Engineer: The target is a cupin domain-containing protein from Nitrososphaerota. Its site mixes exposed rings and small hydrophobic patches with charges of both signs, so how does a nanobody cover the greasy parts while satisfying the polar ones?

Target sequence: MGVKVWRWGSKEWKDVDEGIRRKVVATVEGCMIAVYEIKKGAKVPMHNHPEMQMGVIIEGKGMFRTGGGDVTLVKGDSYSLDSGEYHEFEALEDCIVVDLFIPAREDFKKEVKEPDLII

Starting nanobody, numbered sequentially along its chain: QVQLVESGGGLVQAGGSLRLSCAASGRTSDIVSMGWFRQAPGKERDIVAAILRVNDKTYYADSVKGRFTISRDNAKNTVYLQMNSLKPEDTAVYYCNAQRRDSNSVPGIHSWGQGTQVTVSS

The predicted pose of the binder on its target:
Amino acid sequence: MGVKVWRWGSKEWKDVDEGIRRKVVATVEGCMIAVYEIKKGAKVPMHNHPEMQMGVIIEGKGMFRTGGGDVTLVKGDSYSLDSGEYHEFEALEDCIVVDLFIPAREDFKKEVKEPDLII
Amino acid sequence: QVQLVESGGGLVQAGGSLRLSCAASGRTSDIVSMGWFRQAPGKERDIVAAILRVNDKTYYADSVKGRFTISRDNAKNTVYLQMNSLKPEDTAVYYCNAQRRDSNSVPGIHSWGQGTQVTVSS
């Protein structure tokens, strides 16, 4: 019982592609939060994964490209991608994006540590 | 580390059907998704259809929904694309794709086949 806290400053960035880095912020059973910094012009190529993904653009402007069309997202916009949905993202400006994965990405779990504080 | 071999392309009249197959070999246990992309002359390579390994959930581009069906033979790590009601705009080189998970790469590790030509005459 209580609040589990993961301090922002205690997490390390991981470079995961040219101009793209990730910080896996927190995880619980059933979901995971990660933050991406994506430099202007960097692109996450078309891919999918079994985890559902919701996200919000915290800073910047980006383009999602899917098999059904493209959409530009700006600061404050949210999005969701169902399990298996193919998607590509291109940063049109430097972006900070917060993503929620449901369920938690098993392949990212070693990037997140135990909570810094449990009250 | 994953090899993909496509077959089944060819020339067909509009309204006809073709079935593509793609057999995966090598390090196949890490594959999370297999599917098909296509590239028409002068165009970028676009997703057509995909199937997830874990639960067989399928994905289709809007332009092919209702006409194309992707399926899988788990015993052989082979995926199939049944293409019905073909149109001239379906003319392209079709590439098999397999995604393997890699936490060091946002899109994961992608393997591609050599491509098979599909030509739909009017």

Analyst: All structures and outcomes here are computed, with binding predicted from a modelled interface and never measured. Initially, the binder's framework and CDR2 cover target Y86, while CDR3 reaches across target H47 and N48 to the charged surface around K14 and D107. Each round is compared with the best design so far.

Engineer: What do Q99K and S103Y in CDR3 do?

Analyst: They are computed to be strongly unfavorable. Binder Q99 lies against target H47 and hydrogen-bonds to N48, while binder S103 bonds to target K14 and R22. The variant has no reliable pose, and either the new charge or the bulky ring could be responsible.

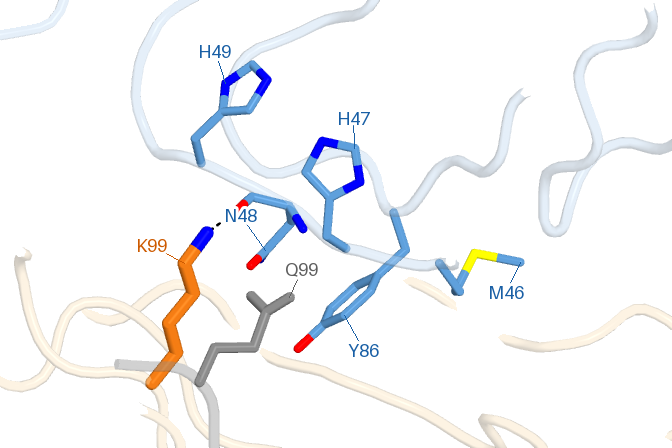
Q99K beside target H47 and N48, with the old side chain gray, the new one orange and target residues blue. Dashes in these pictures mark polar contacts in a single prediction; the discussion ignores those that don't recur across predictions.

Engineer: What about S33R in CDR1?

Analyst: Binding becomes far less likely, by the model. The serine hydrogen-bonds to target N48, whereas arginine yields no dependable pose. A long, charged side chain probably cannot fit there.

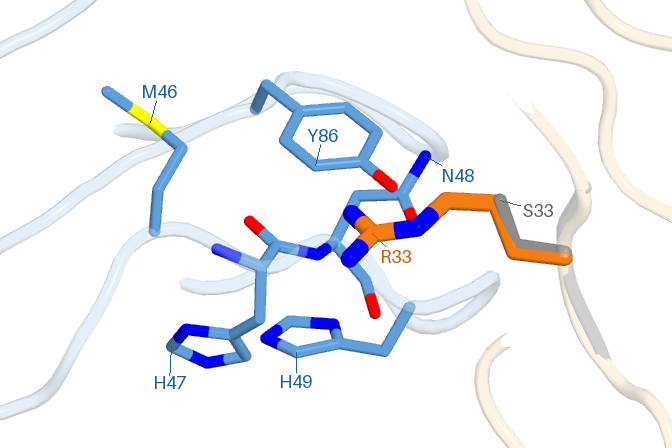
S33R laid onto the earlier design's pose, near target H47, N48 and Y86.

Engineer: And P107A in CDR3?

Analyst: That edit is computed to be favorable and carries forward. Alanine rests against target P45 and H47 just as proline does, so the contacts don't explain the gain. Removing proline's backbone constraint may let the loop settle.

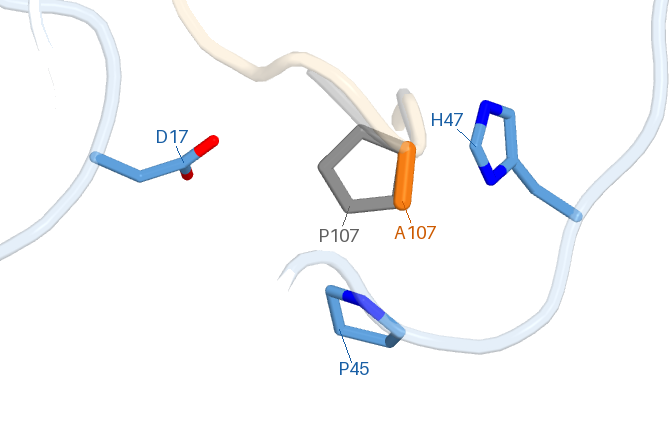
P107A beside target P45 and H47.

Engineer: How do S103P and N104L fare?

Analyst: Predicted binding is about unchanged, so neither stays. Both side-chain hydrogen bonds to target K14 disappear, and leucine only grazes that strand. Proline retains the backbone bond to target R22, which suggests the side-chain bonds are dispensable.

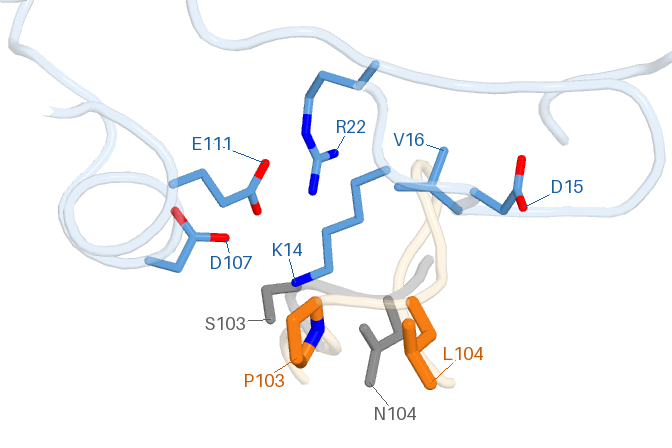
S103P and N104L near target K14, D15 and R22.

Engineer: What happens with R101Y, also in CDR3?

Analyst: The design is less likely to bind, by the model. Arginine forms salt bridges with target E51 and D107, despite target R105 nearby. Tyrosine keeps the packing on target P50 and D107 and hydrogen-bonds to E51, but this acidic pair seems to prefer a positive partner.

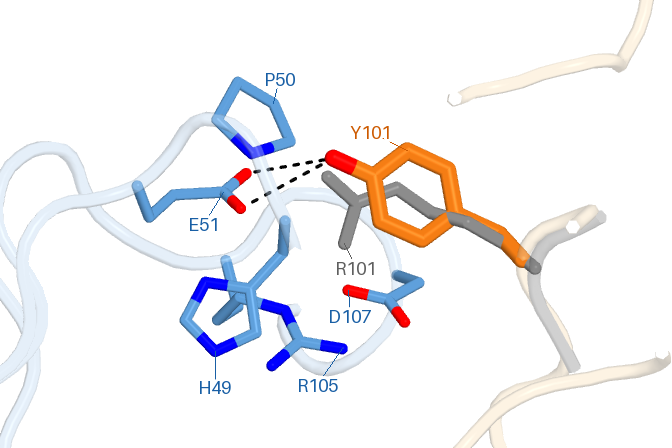
R101Y among target P50, E51, R105 and D107.

Engineer: And R101K with V106A?

Analyst: Together they are computed to be neutral and are left behind. Lysine stays positive but loses the salt bridges, only brushing target D107. Alanine keeps contact with target V44 and D17, adding I20 and a backbone bond to V16, while binder S103 now packs against target F108. Gains may offset losses.

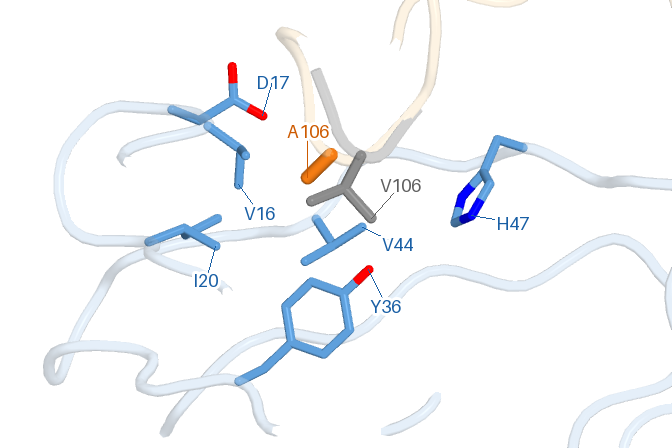
V106A near target V16, D17, I20 and V44.

Engineer: What does H110F do at the end of CDR3?

Analyst: It makes no clear difference to predicted binding and isn't kept. Histidine skims target M46 and H47, and phenylalanine packs against H47, but that closer contact brings no evident benefit here.

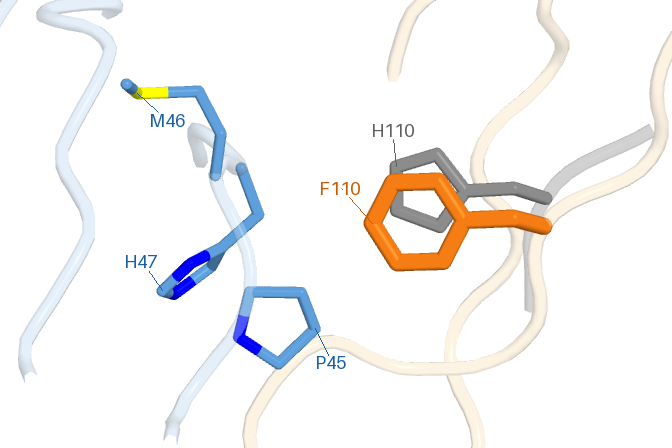
H110F beside target P45, M46 and H47.

Engineer: How about A50S in CDR2 with N104H?

Analyst: The model finds binding about as likely as before, so both are dropped. Serine stays against target Y86 and adds a hydrogen bond to N48. Histidine trades asparagine's bond to target K14 for packing. Both appear tolerated, though their effects could cancel.

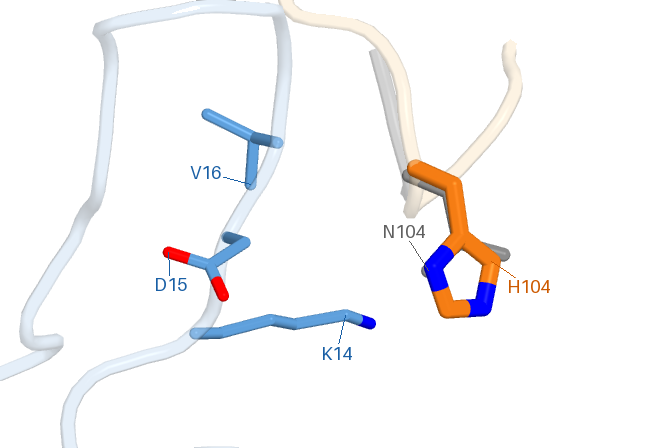
N104H near target K14, D15 and V16.

Engineer: And V54I in CDR2?

Analyst: The computed effect is negligible, and valine stays. It sits against target P50, which isoleucine hardly reaches, so the extra carbon adds no useful packing.

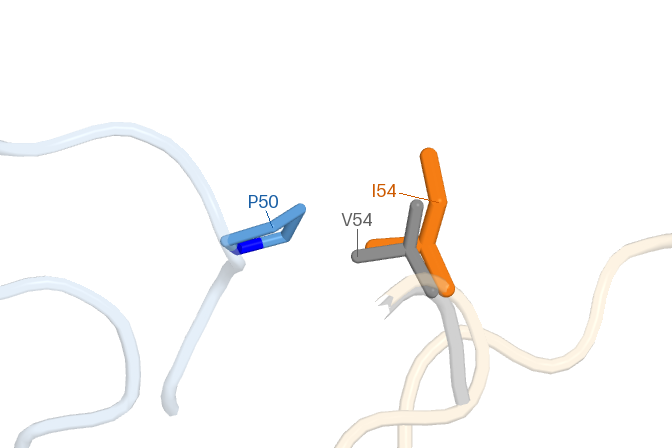
V54I beside target P50.

Engineer: What comes of R101P with S103A?

Analyst: This pair is computed to be unfavorable. Proline touches target D107 but gives up both salt bridges and the contact with P50. Alanine still bonds to target K14 and R22 through its backbone. The lost charge is the likelier cause, though proline may also distort the loop.

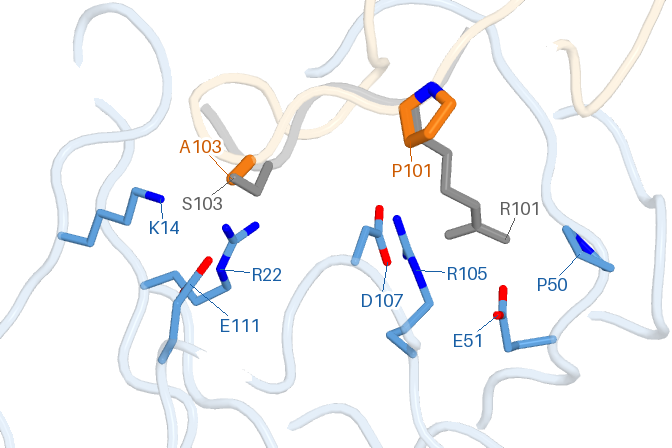
S103A and R101P near target K14, R22, E51 and D107.

Engineer: What about Q99N and V106Y?

Analyst: By the model, this variant is much less likely to bind. With no trustworthy pose, I can only speculate. Asparagine may fall short of target N48, or tyrosine may overfill valine's place against target V16 and V44.

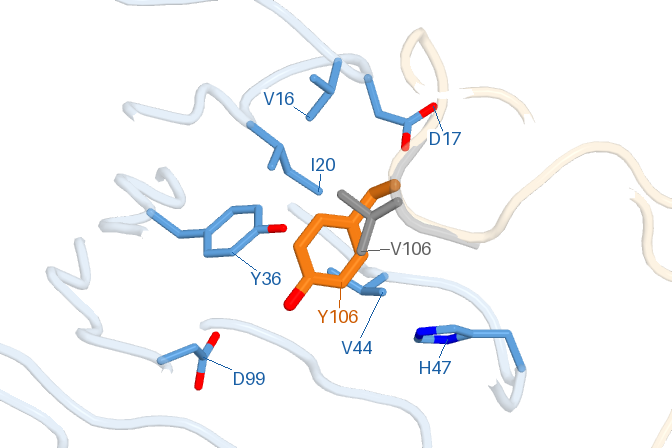
V106Y near target V16, I20, Y36 and V44.

Engineer: And S103N?

Analyst: Predicted binding holds level, and serine remains. Asparagine bonds to target K14 and R22 through its backbone, while binder N104 loses its bond to K14. Again, the backbone seems to do the main work here.

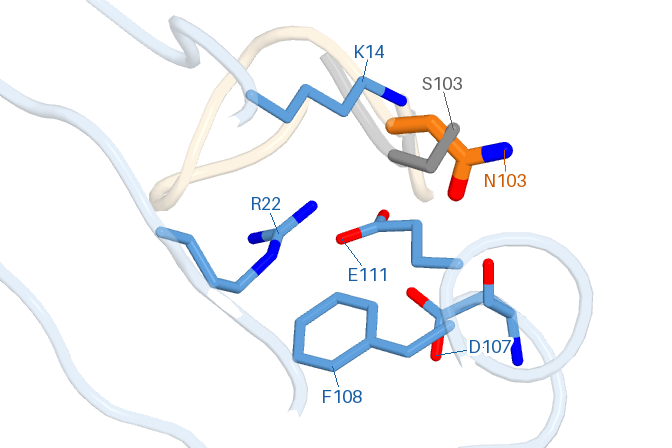
S103N near target K14, R22 and F108.

Engineer: What if A50V accompanies R101Y?

Analyst: The combination is computed to be highly unfavorable. No convincing pose emerges. Tyrosine alone costs less, so valine may add trouble where alanine meets target Y86, although the starting point for both is the same only if they act independently.

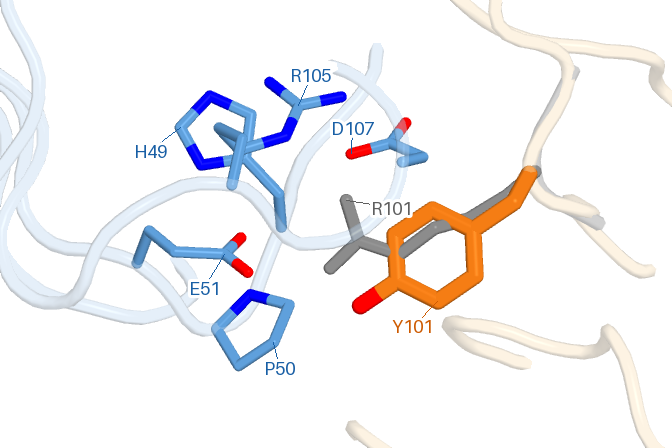
R101Y near target P50, E51 and D107.

Engineer: How do V32I in CDR1 and S105T in CDR3 fare?

Analyst: They make binding more likely, by the model, and both join the best design so far. Isoleucine reaches target H49, where valine has no steady contact. Threonine loses serine's hydrogen bond to target D17 and only skims the surface. The new packing is a plausible cause, but neither edit is isolated.

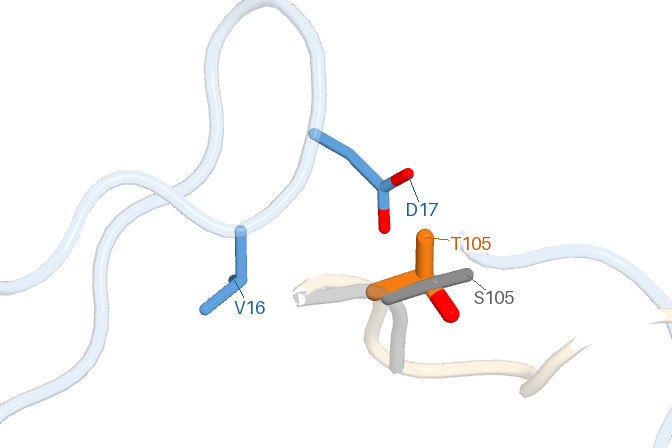
S105T beside target V16 and D17.

Engineer: And I31L in CDR1 with H110F?

Analyst: The pair is computed to be favorable, and both are kept. Binder position 31 has no stable target contact either way. Phenylalanine covers target P45 as well as H47, extending histidine's packing. Since H110F alone was neutral earlier, the gain may depend on leucine or on the edits adopted since.

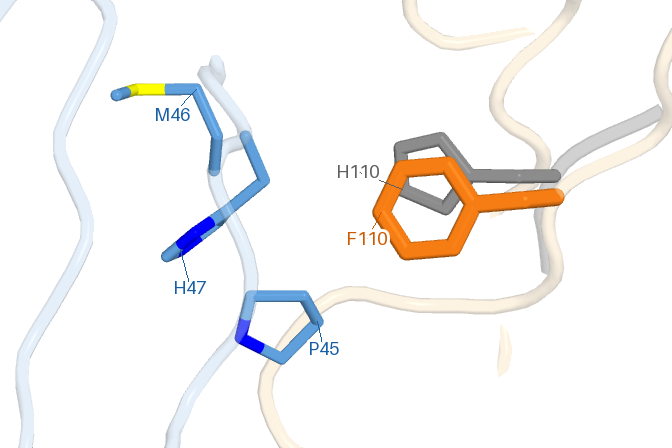
H110F against target P45 and H47.

Engineer: What does T105H do?

Analyst: The design is more likely to bind, by the model, and histidine stays. Threonine makes glancing contact with target V16, D17 and R22, whereas histidine hydrogen-bonds to D17. Restoring a donor for that carboxylate probably helps.

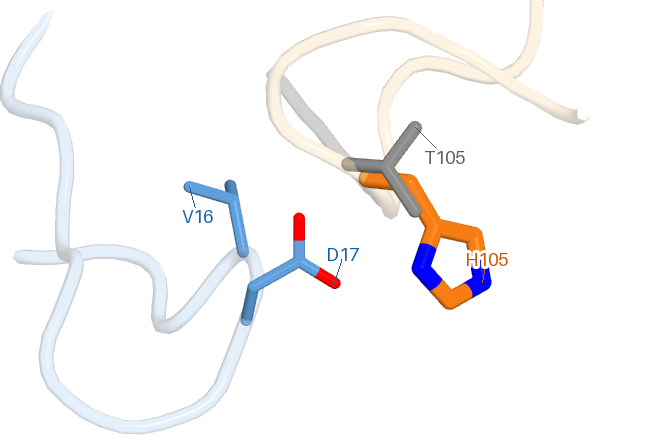
T105H beside target V16 and D17.

Engineer: And A50V alone?

Analyst: It is computed to be very unfavorable. Alanine packs against target Y86, but valine scarcely touches it. Binder S33 loses its bond to Y86, and binder F37 loses contact with target M46 and Y86, although binder N55 gains a bond to target S83. Since serine appears tolerated here, branched bulk probably pries this patch apart.

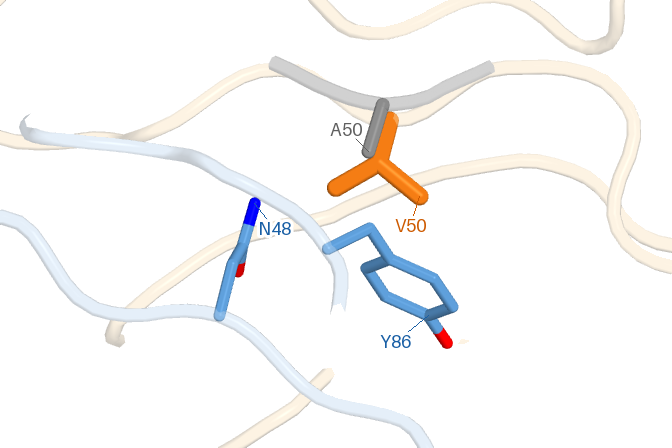
A50V beside target N48 and Y86.

Engineer: Which design is best overall?

Analyst: The one carrying I31L, V32I, S105H, P107A and H110F. By the model, it is far more likely to bind than the start, and its interface is confidently predicted.

Final sequence: QVQLVESGGGLVQAGGSLRLSCAASGRTSDLISMGWFRQAPGKERDIVAAILRVNDKTYYADSVKGRFTISRDNAKNTVYLQMNSLKPEDTAVYYCNAQRRDSNHVAGIFSWGQGTQVTVSS

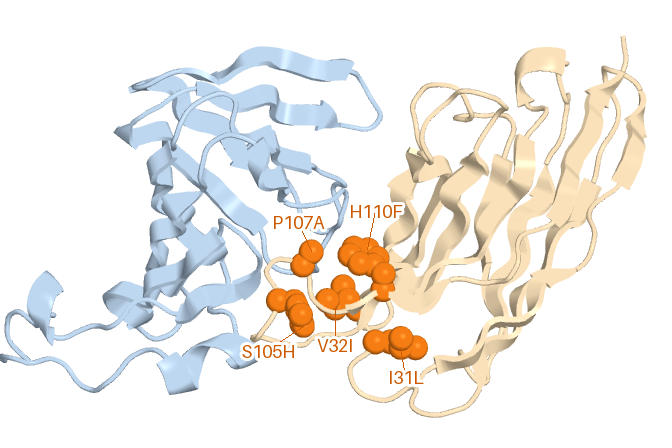
The final complex, with the target pale blue, the binder pale orange and side chains that differ from the start as orange spheres.

Engineer: So what does this target want from a binder?

Analyst: The predictions favor close packing around target M46 and Y86, supplied by binder F37, I47 and Y59, with small residues at binder 33 and 50. Binder Q99 bonds to target N48, and a positive residue at binder 101 suits target E51 and D107.

They also favor binder A107 over proline against target P45 and H47, and a histidine donor at binder 105 for target D17. Binder I32 and F110 add packing, though their benefit appears only alongside other edits. A compact hydrophobic residue at binder 106 fits by target V44, while binder 103 and 104 accept several side chains.

Avoid arginine at binder 33, valine at 50 and loss of the charge at 101. Replacing Q99 or putting tyrosine at 103 or 106 looks risky, though that evidence comes only from paired edits.